User: My target is a YokE-like PH domain-containing protein from Clostridium, possibly just one domain of it: MYFLEDGIFIGNKFIEYIDIRSLDFIEEKNDVFIIKIYYIFLEKDFTVSYKINHDSKSKIEDYINSLSINVNINGE

My starting design is an antibody Fv: VH: QVQLVQSGAEVKKPGASVKVSCKASGYTAILQLIHWVRQAPGQGLEWMGYIILNTGKTKYNEKFKGKATMTSDTSASTAYMELSSLRSDDTAVYYCARPRRLSQPLAYWGQGTTVTVSS VL: DIVMTQSPSTLSASVGDRVTITCKASQSVSKYLAWYQQKPGKAPKLLISDASTLQSGVPSRFSGSGSGTEFTLTISSLQPDDFATYFCQQYYSWPWTFGQGTKLEIK

Folding the sequences together gives this model.
Amino acid sequence: MYFLEDGIFIGNKFIEYIDIRSLDFIEEKNDVFIIKIYYIFLEKDFTVSYKINHDSKSKIEDYINSLSINVNINGE
Amino acid sequence: QVQLVQSGAEVKKPGASVKVSCKASGYTAILQLIHWVRQAPGQGLEWMGYIILNTGKTKYNEKFKGKATMTSDTSASTAYMELSSLRSDDTAVYYCARPRRLSQPLAYWGQGTTVTVSS
Amino acid sequence: DIVMTQSPSTLSASVGDRVTITCKASQSVSKYLAWYQQKPGKAPKLLISDASTLQSGVPSRFSGSGSGTEFTLTISSLQPDDFATYFCQQYYSWPWTFGQGTKLEIK
């Protein structure tokens, strides 16, 4: 998963920040987090999930807040 | 505080062009997103498109492709919209606006720029 | 394009009345529906986002409801300051589209 100037590259997909409705951080066991990205493309809803470790979570949150994307944080 | 200040009213003849500016201040997000919305006299609102100031990336409502050209000057935090080949039915108030957050509706609006096209 | 249709086009009501304005979408827009108030010579003011989320500084007499294709804006007790034109707007898909507006006239 790569954060580019105007979007997120994940797998073989590029998702523009403008199309992202929200990002949810979901805490799982053992300091593992899942990012759920909810986005709309071509009048359809999509969800993609990506597993991150605890060390990456705060950096990703800080960057996403600088983009003014809606974020839901589960458990903090 | 977020503020959008637009250029002043314009009176033009048919066939001319006009360039409206929108200066943003109080903007702290990495992506500086500006939308353009028009309102013809006594009419509703029409979304024209958006520009991301820092990349120059645009999206146009197909209705306004060929009529409107959006550009930006990131160092001046300013968006521009040029209207070409003006006709009397281009007479409207042109607003710039932005959301509080991406993918959200338009929370901050400029004061509007009246463009009048008359023979 | 998603067509947004408001009703009524014009509404006359008295101070203290409960007023309801309806917005219908030609296809589902989920919850991605906003309401704006516009007074003559002024830019629109965002009142409600996500169908029902009241914006900061907007009086609590304003409320929104609905999802999918049918939405309402309600003013529970009309005040003189509420004389304006009201617009709904979908932001589900591009291009974003507005309703034609409802002019609220206070008797």
């Amino acid at each position: 998963m790569y954060f580019l100037e105007d979007g997120i590259f994940i797998g073989n997909k590029f998702i523009e920040y403008i199309d992202i409705r929200s990002l949810d951080f979901i805490e799982e066991k053992n300091d593992v987090f899942i990012i759920k990205i909810y986005y709309i493309f071509l009048e359809k809803d999509f969800t993609v999930s990506y597993k991150i470790n605890h060390d990456s979570k705060s950096k990703i949150e800080d960057y996403i807040n600088s983009l003014s994307i809606n974020v839901n944080i589960n458990g903090e | 505080q977020v503020q959008l200040v637009q250029s002043g009213a314009e009176v033009k003849k048919p066939g001319a062009s006009v360039k409206v500016s929108c200066k943003a201040s109080g903007y702290t997000a990495i992506l500086q997103l500006i939308h353009w919305v028009r309102q013809a006299p006594g009419q509703g609102l029409e979304w024209m498109g958006y520009i991301i100031l820092n990349t120059g990336k645009t999206k146009y409502n197909e209705k306004f492709k060929g009529k409107a050209t959006m550009t930006s000057d990131t160092s001046a935090s300013t968006a521009y919209m040029e209207l070409s080949s003006l006709r009397s039915d281009d007479t409207a108030v042109y607003y710039c606006a932005r959301p509080r957050r991406l993918s959200q509706p338009l929370a901050y609006w400029g004061q509007g720029t009246t463009v009048t096209v008359s023979s | 394009d998603i067509v947004m249709t408001q009703s009524p086009s014009t509404l006359s009501a008295s101070v203290g009345d409960r007023v309801t304005i309806t917005c219908k979408a030609s296809q589902s827009v989920s919850k991605y529906l906003a309401w704006y108030q516009q007074k003559p010579g002024k830019a629109p003011k965002l009142l409600i986002s996500d169908a029902s989320t009241l914006q900061s500084g907007v009086p609590s007499r304003f409320s929104g409801s609905g999802s999918g294709t049918e939405f309402t804006l309600t003013i529970s007790s009309l005040q003189p300051d509420d004389f304006a034109t009201y617009f709904c707007q979908q932001y589900y898909s591009w291009p974003w589209t507005f309703g034609q507006g409802t002019k609220l006239e206070i008797k």

How does it sit on the target?

Model: All structures and binding effects here are computed predictions, not measurements. H: and L: mark the antibody's heavy and light chains, unprefixed residues are the target's, and numbering runs sequentially along each chain.

H:Leu33, H:Tyr50 and L:Trp94 gather around the helical Ile18, while H:Leu31 and H:Leu102 rest against its neighbour Tyr17. H:Lys57 forms salt bridges with Asp6 and Glu16. The light chain also covers Arg21, Ile40, Glu43 and Asp45, largely through L:Tyr92.

User: With serine in place of H:Ile30, histidine in place of H:Lys57 and alanine in place of L:Tyr32, does the binder become less sticky?

Model: Yes, it is predicted to be less sticky. In the baseline, the best design so far, the isoleucine touches Ser66 and Leu67, and the tyrosine touches Arg21 and Ile40. This candidate has no reliable pose, but smaller side chains and a mostly neutral histidine plausibly sacrifice packing and salt bridges.

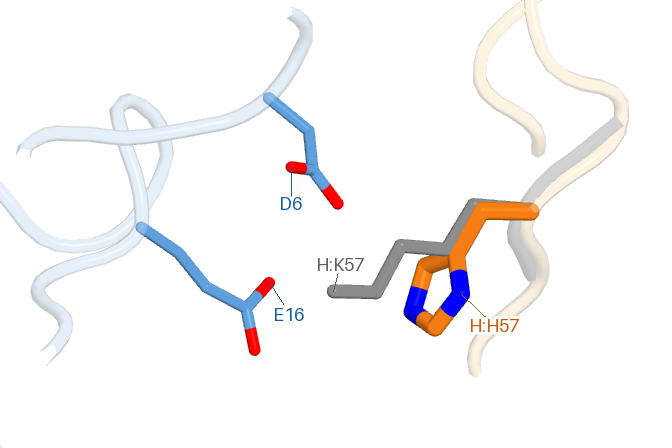
Histidine (new, orange) in place of H:Lys57 (old, gray) is overlaid on the baseline pose beside the target's Asp6 and Glu16 (blue). Dashes in these pictures mark polar contacts in a single prediction; the discussion ignores those that don't recur across predictions.

User: State whether arginine in place of H:Leu31, proline in place of H:Tyr50 and aspartate in place of L:Gln27 are together favourable or unfavourable.

Model: Unfavourable, by prediction. The original residues meet Tyr17 and Leu67, Ile18, and Glu43 respectively, and the new arrangement is uncertain. Arginine may dislike the greasy surroundings, proline may distort the backbone, and aspartate may repel Glu43.

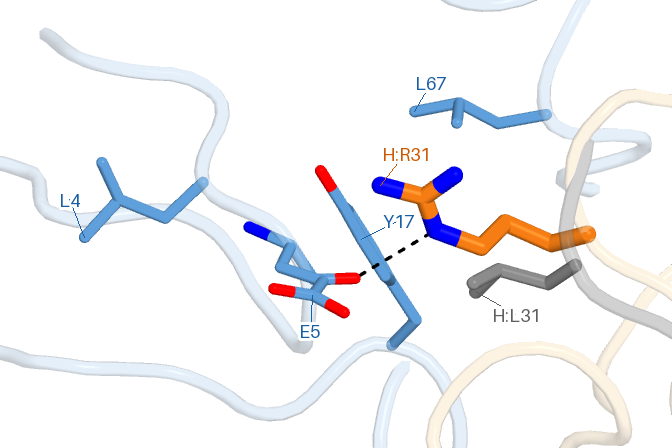
Arginine in place of H:Leu31 appears with Leu4, Glu5, Tyr17 and Leu67.

User: Would aspartate in place of H:Leu102 make binding worse or better?

Model: Far worse, as modelled. Leucine lies against Tyr17 while its backbone hydrogen-bonds to that of Ser68. No dependable pose emerges with aspartate, probably because burying a charge in this hydrophobic spot is costly.

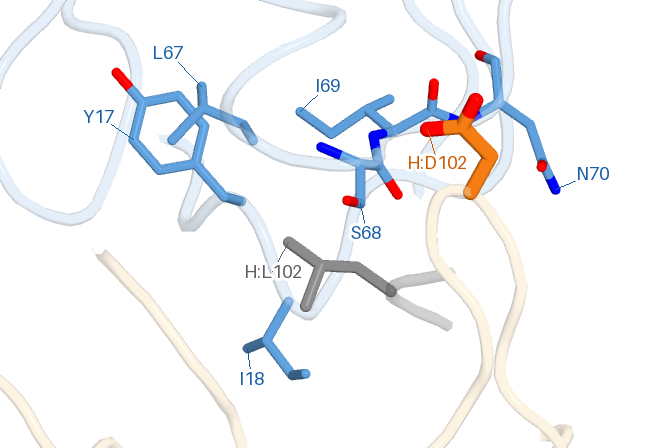
Aspartate in place of H:Leu102 is overlaid on the baseline pose near Tyr17, Ile18 and Ser68.

User: How does lysine in place of H:Arg101 affect the bound state?

Model: It is predicted to be stabilised, and this candidate becomes the baseline. Both side chains are positive and both lean on Ser68 and Asn70, so the contacts do not explain the gain.

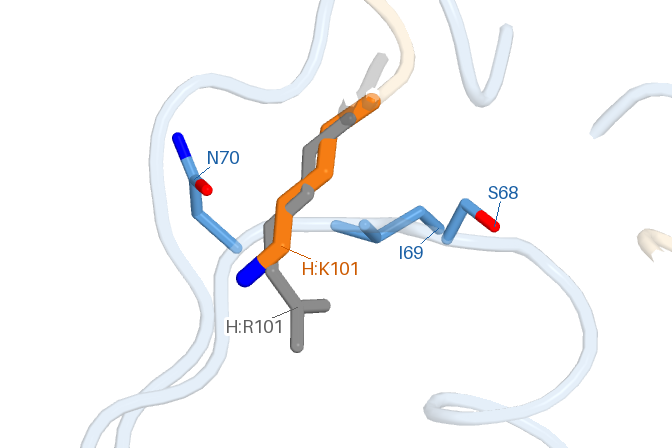
Lysine in place of H:Arg101 appears with Ser68, Ile69 and Asn70.

User: Are threonine in place of L:Gln27, glutamine in place of L:Tyr32 and methionine in place of L:Tyr92 likely to hurt the interaction?

Model: Yes, they are expected to hurt it badly. Both tyrosines lie against Ile40, and L:Tyr92 hydrogen-bonds to Asp45, as L:Gln27 does to Glu43. The candidate cannot be placed reliably, but removing both rings may undermine this patch.

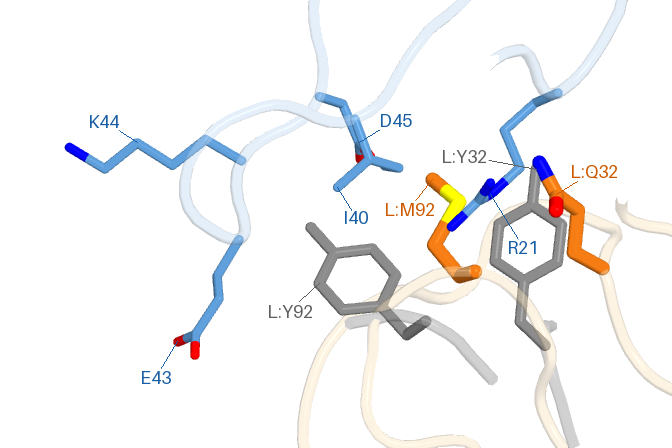
Methionine in place of L:Tyr92 and glutamine in place of L:Tyr32 appear with Arg21, Ile40, Glu43 and Asp45.

User: What happens with asparagine in place of H:Leu31, tyrosine in place of H:Leu33 and asparagine in place of L:Tyr92?

Model: Predicted binding drops sharply, leaving the pose uncertain. The asparagines may give up packing against Tyr17, Leu67 and Ile40, while tyrosine may crowd Ile18. No single change can be blamed.

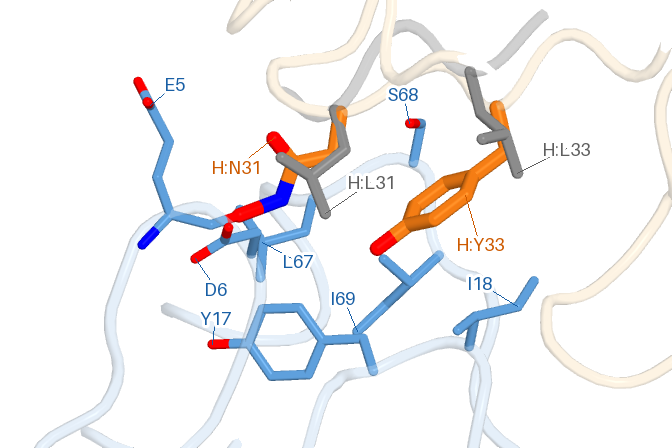
Asparagine in place of H:Leu31 and tyrosine in place of H:Leu33 appear with Tyr17, Ile18 and Leu67.

User: With lysine in place of H:Thr55, aspartate in place of H:Leu102 and serine in place of L:Tyr92, is the binder less sticky?

Model: Yes, far less in the prediction, with no trustworthy pose. Contacts with Glu5, Tyr17 and Ile40 are all at stake, though the aspartate, already very damaging alone, could account for the result.

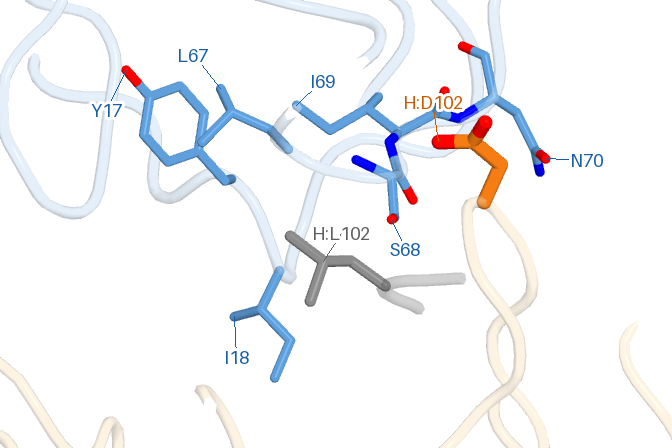
Aspartate in place of H:Leu102 is superimposed on the baseline pose near Tyr17, Leu67 and Ser68.

User: Are tryptophan in place of H:Leu102, alanine in place of H:Ser103 and arginine in place of L:Tyr92 favourable or unfavourable?

Model: Favourable, as computed, and all are carried forward. Tryptophan keeps leucine's contacts, adds packing against Ile18, Ser68 and Ile69, and hydrogen-bonds to the Leu67 backbone. Arginine turns tyrosine's hydrogen bond with Asp45 into a salt bridge.

Alanine still touches Arg21 but loses serine's bond to the Ile20 backbone. Elsewhere, H:Ile30 leaves Leu67, H:Leu31 leaves Tyr17 and L:Gln27 releases Glu43. The credit belongs to the combination.

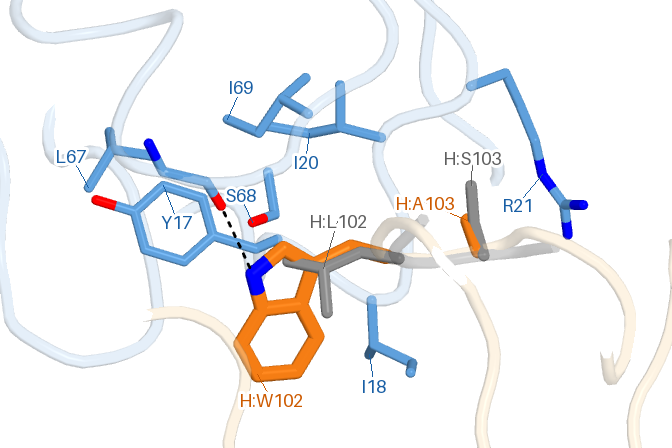
Tryptophan in place of H:Leu102 and alanine in place of H:Ser103 appear with Tyr17, Ile18, Arg21 and Ile69.

User: Would serine in place of H:Ala29, lysine in place of H:Ile30 and serine in place of H:Asn54 make binding worse or better?

Model: Better, by prediction, giving a new baseline. H:Ser54 hydrogen-bonds to Glu5, which asparagine only grazes. Before and after, position H:29 makes no lasting contact and H:30 merely brushes the target around Ser66. The new bond is a plausible cause, but is not tested separately.

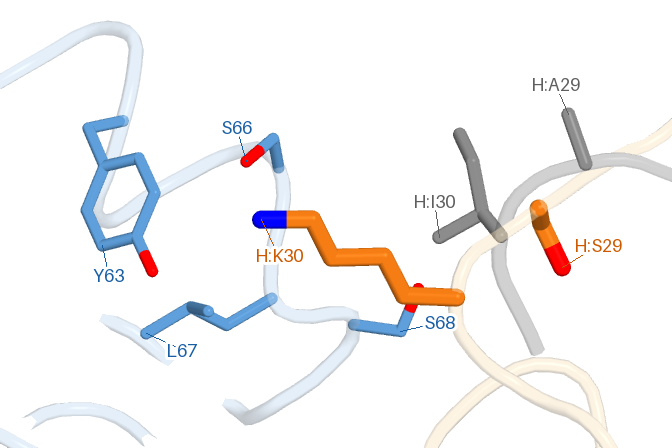
Lysine in place of H:Ile30 and serine in place of H:Ala29 appear with Tyr63, Ser66, Leu67 and Ser68.

User: How would you characterise the impact of leucine in place of H:Trp102?

Model: The modelled bound state is destabilised. Leucine retains Tyr17, Ile18 and the backbone bond with Ser68, but loses the Leu67 bond and packing against Ser68 and Ile69. New hydrogen bonds from H:Ser29 and H:Lys30 apparently cannot compensate. This isolates a benefit of tryptophan, probably from its broad ring and its ring NH.

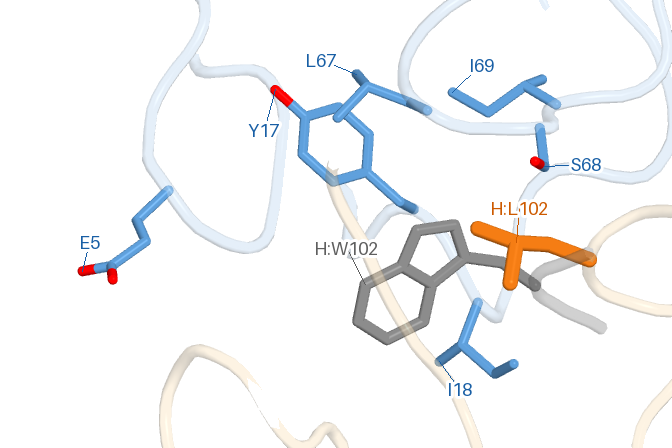
Leucine in place of H:Trp102 appears with Tyr17, Ile18, Leu67 and Ile69.

User: Are phenylalanine in place of H:Lys101, phenylalanine in place of L:Tyr32 and leucine in place of L:Tyr91 likely to hurt?

Model: Yes, the computed interaction weakens. The changed positions keep their contacts, with H:Phe101 adding Asn70 and L:Phe32 adding Tyr38. However, H:Leu33 loses Ile18 and H:Trp102 loses Ser68, suggesting that local gains come at the centre's expense.

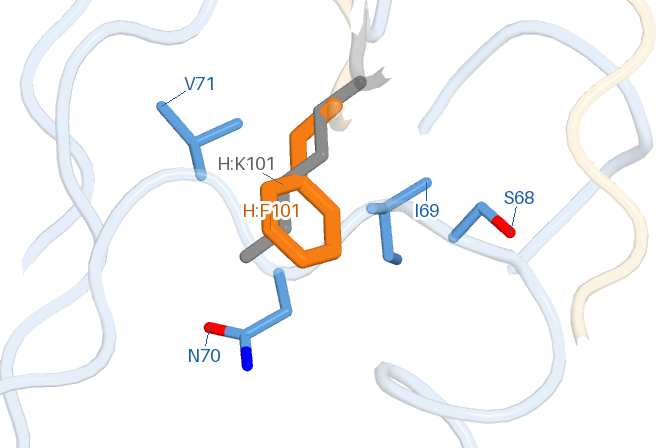
Phenylalanine in place of H:Lys101 appears with Ser68, Ile69, Asn70 and Val71.

User: What happens with asparagine in place of L:Gln27?

Model: Predicted binding stays about level, and the baseline keeps glutamine. Its hydrogen bond to Glu43, present again in this baseline, disappears with the shorter side chain, so that bond probably contributes little.

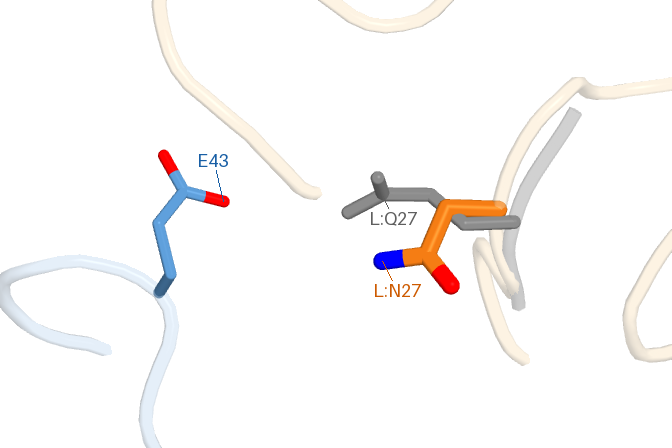
Asparagine in place of L:Gln27 appears with Glu43.

User: With leucine in place of H:Trp102, aspartate in place of H:Gln104 and tyrosine in place of L:Arg92, is the binder less sticky?

Model: Yes, less sticky as modelled. Leucine gives up Ile69 and the Leu67 bond, and tyrosine trades the Asp45 salt bridge for a hydrogen bond. Aspartate gains a bond to Asn70, and the first heavy-chain loop picks up contacts. Losing tryptophan, harmful by itself, may outweigh those gains.

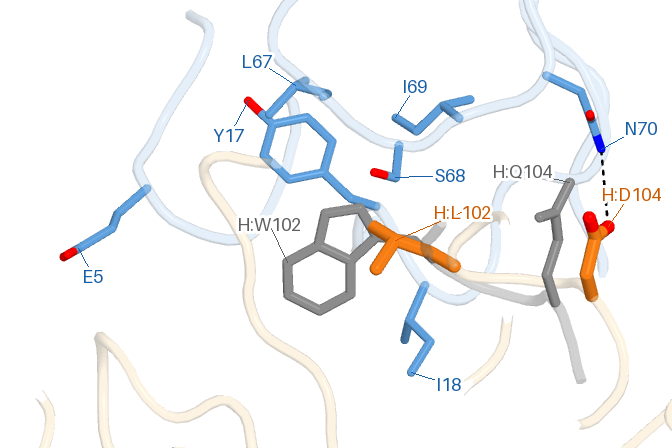
Leucine in place of H:Trp102 and aspartate in place of H:Gln104 appear with Tyr17, Ile18, Ser68 and Asn70.

User: State whether tyrosine in place of H:Gln104 is favourable or unfavourable.

Model: Strongly unfavourable, by prediction. Glutamine only skims Asn70 and tyrosine only skims Asn72, so these contacts leave such a large loss unexplained.

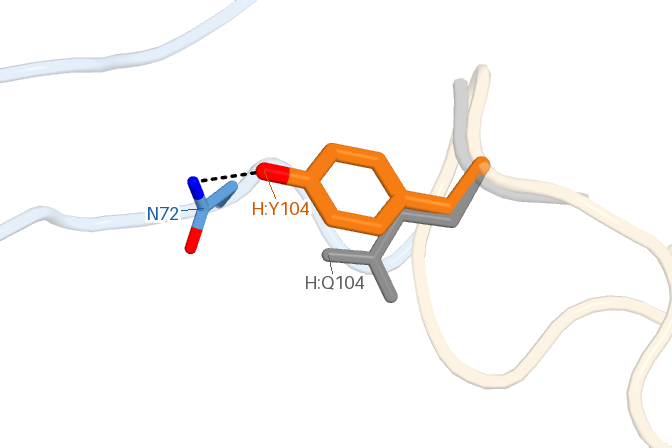
Tyrosine in place of H:Gln104 appears with Asn72, with the baseline binder overlaid on the new pose.

User: Would arginine in place of H:Leu33 make binding worse or better?

Model: Far worse, as computed. Leucine sits against Ile18, whereas the arginine candidate finds no convincing pose. A long, charged side chain probably fits poorly against that hydrophobic surface.

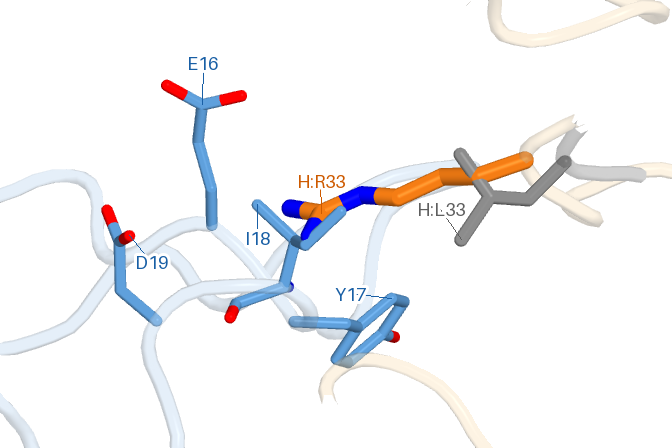
Arginine in place of H:Leu33 is overlaid on the baseline pose near Glu16, Tyr17, Ile18 and Asp19.

User: How does aspartate in place of H:Gln104, on its own, affect the bound state?

Model: It is predicted to be stabilised, and the change is kept. A glancing contact with Asn70 becomes a hydrogen bond, while H:Lys101 gains packing against Asn70 and H:Trp102 against Asp6. The short carboxylate seems well placed for Asn70, a benefit apparently masked in the earlier combination.

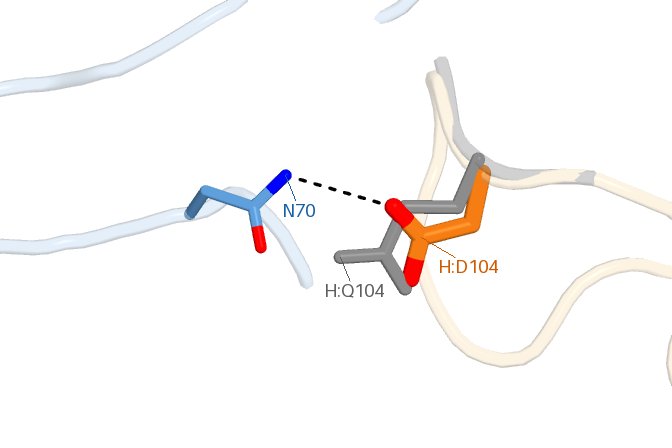
Aspartate in place of H:Gln104 appears with Asn70.

User: Which design is best overall?

Model: That latest candidate, which has a confidently modelled interface and far better predicted binding than the start. It carries H:Ser29, H:Lys30, H:Ser54, H:Lys101, H:Trp102, H:Ala103, H:Asp104 and L:Arg92.

Its sequence is: VH: QVQLVQSGAEVKKPGASVKVSCKASGYTSKLQLIHWVRQAPGQGLEWMGYIILSTGKTKYNEKFKGKATMTSDTSASTAYMELSSLRSDDTAVYYCARPRKWADPLAYWGQGTTVTVSS VL: DIVMTQSPSTLSASVGDRVTITCKASQSVSKYLAWYQQKPGKAPKLLISDASTLQSGVPSRFSGSGSGTEFTLTISSLQPDDFATYFCQQYRSWPWTFGQGTKLEIK

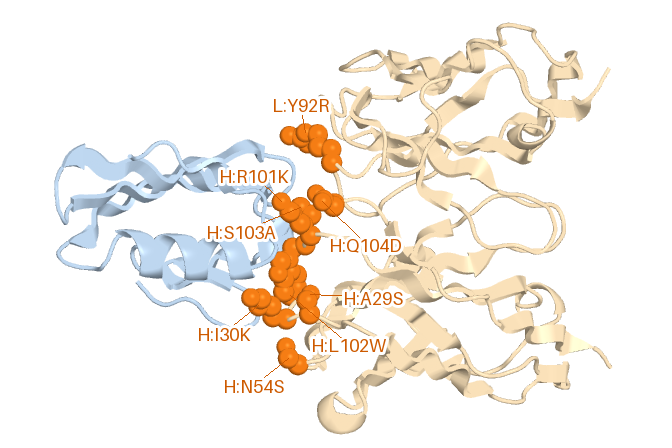
The whole final complex shows the target in pale blue, the binder in pale orange and side chains differing from the start as orange spheres.

User: What does this target want from a binder?

Model: The predictions favour a hydrophobic centre with polar partners around it. Tryptophan at H:102 spans Tyr17, Ile18 and Ile69 and bonds to the target's backbone, while H:Leu33, H:Tyr50 and L:Trp94 surround Ile18. Beside Asn70, single changes support lysine at H:101 and aspartate at H:104.

With support only from combinations, they also favour serine at H:54 for Glu5, lysine at H:57 for Glu16, tyrosine at L:32 against Arg21 and Ile40, and arginine at L:92 for the acidic Glu43 and Asp45.

They argue against charge in the centre, specifically aspartate at H:102 or arginine at H:33, against tyrosine at H:104, and against gaining outer contacts at the cost of those with Ile18 and Ser68.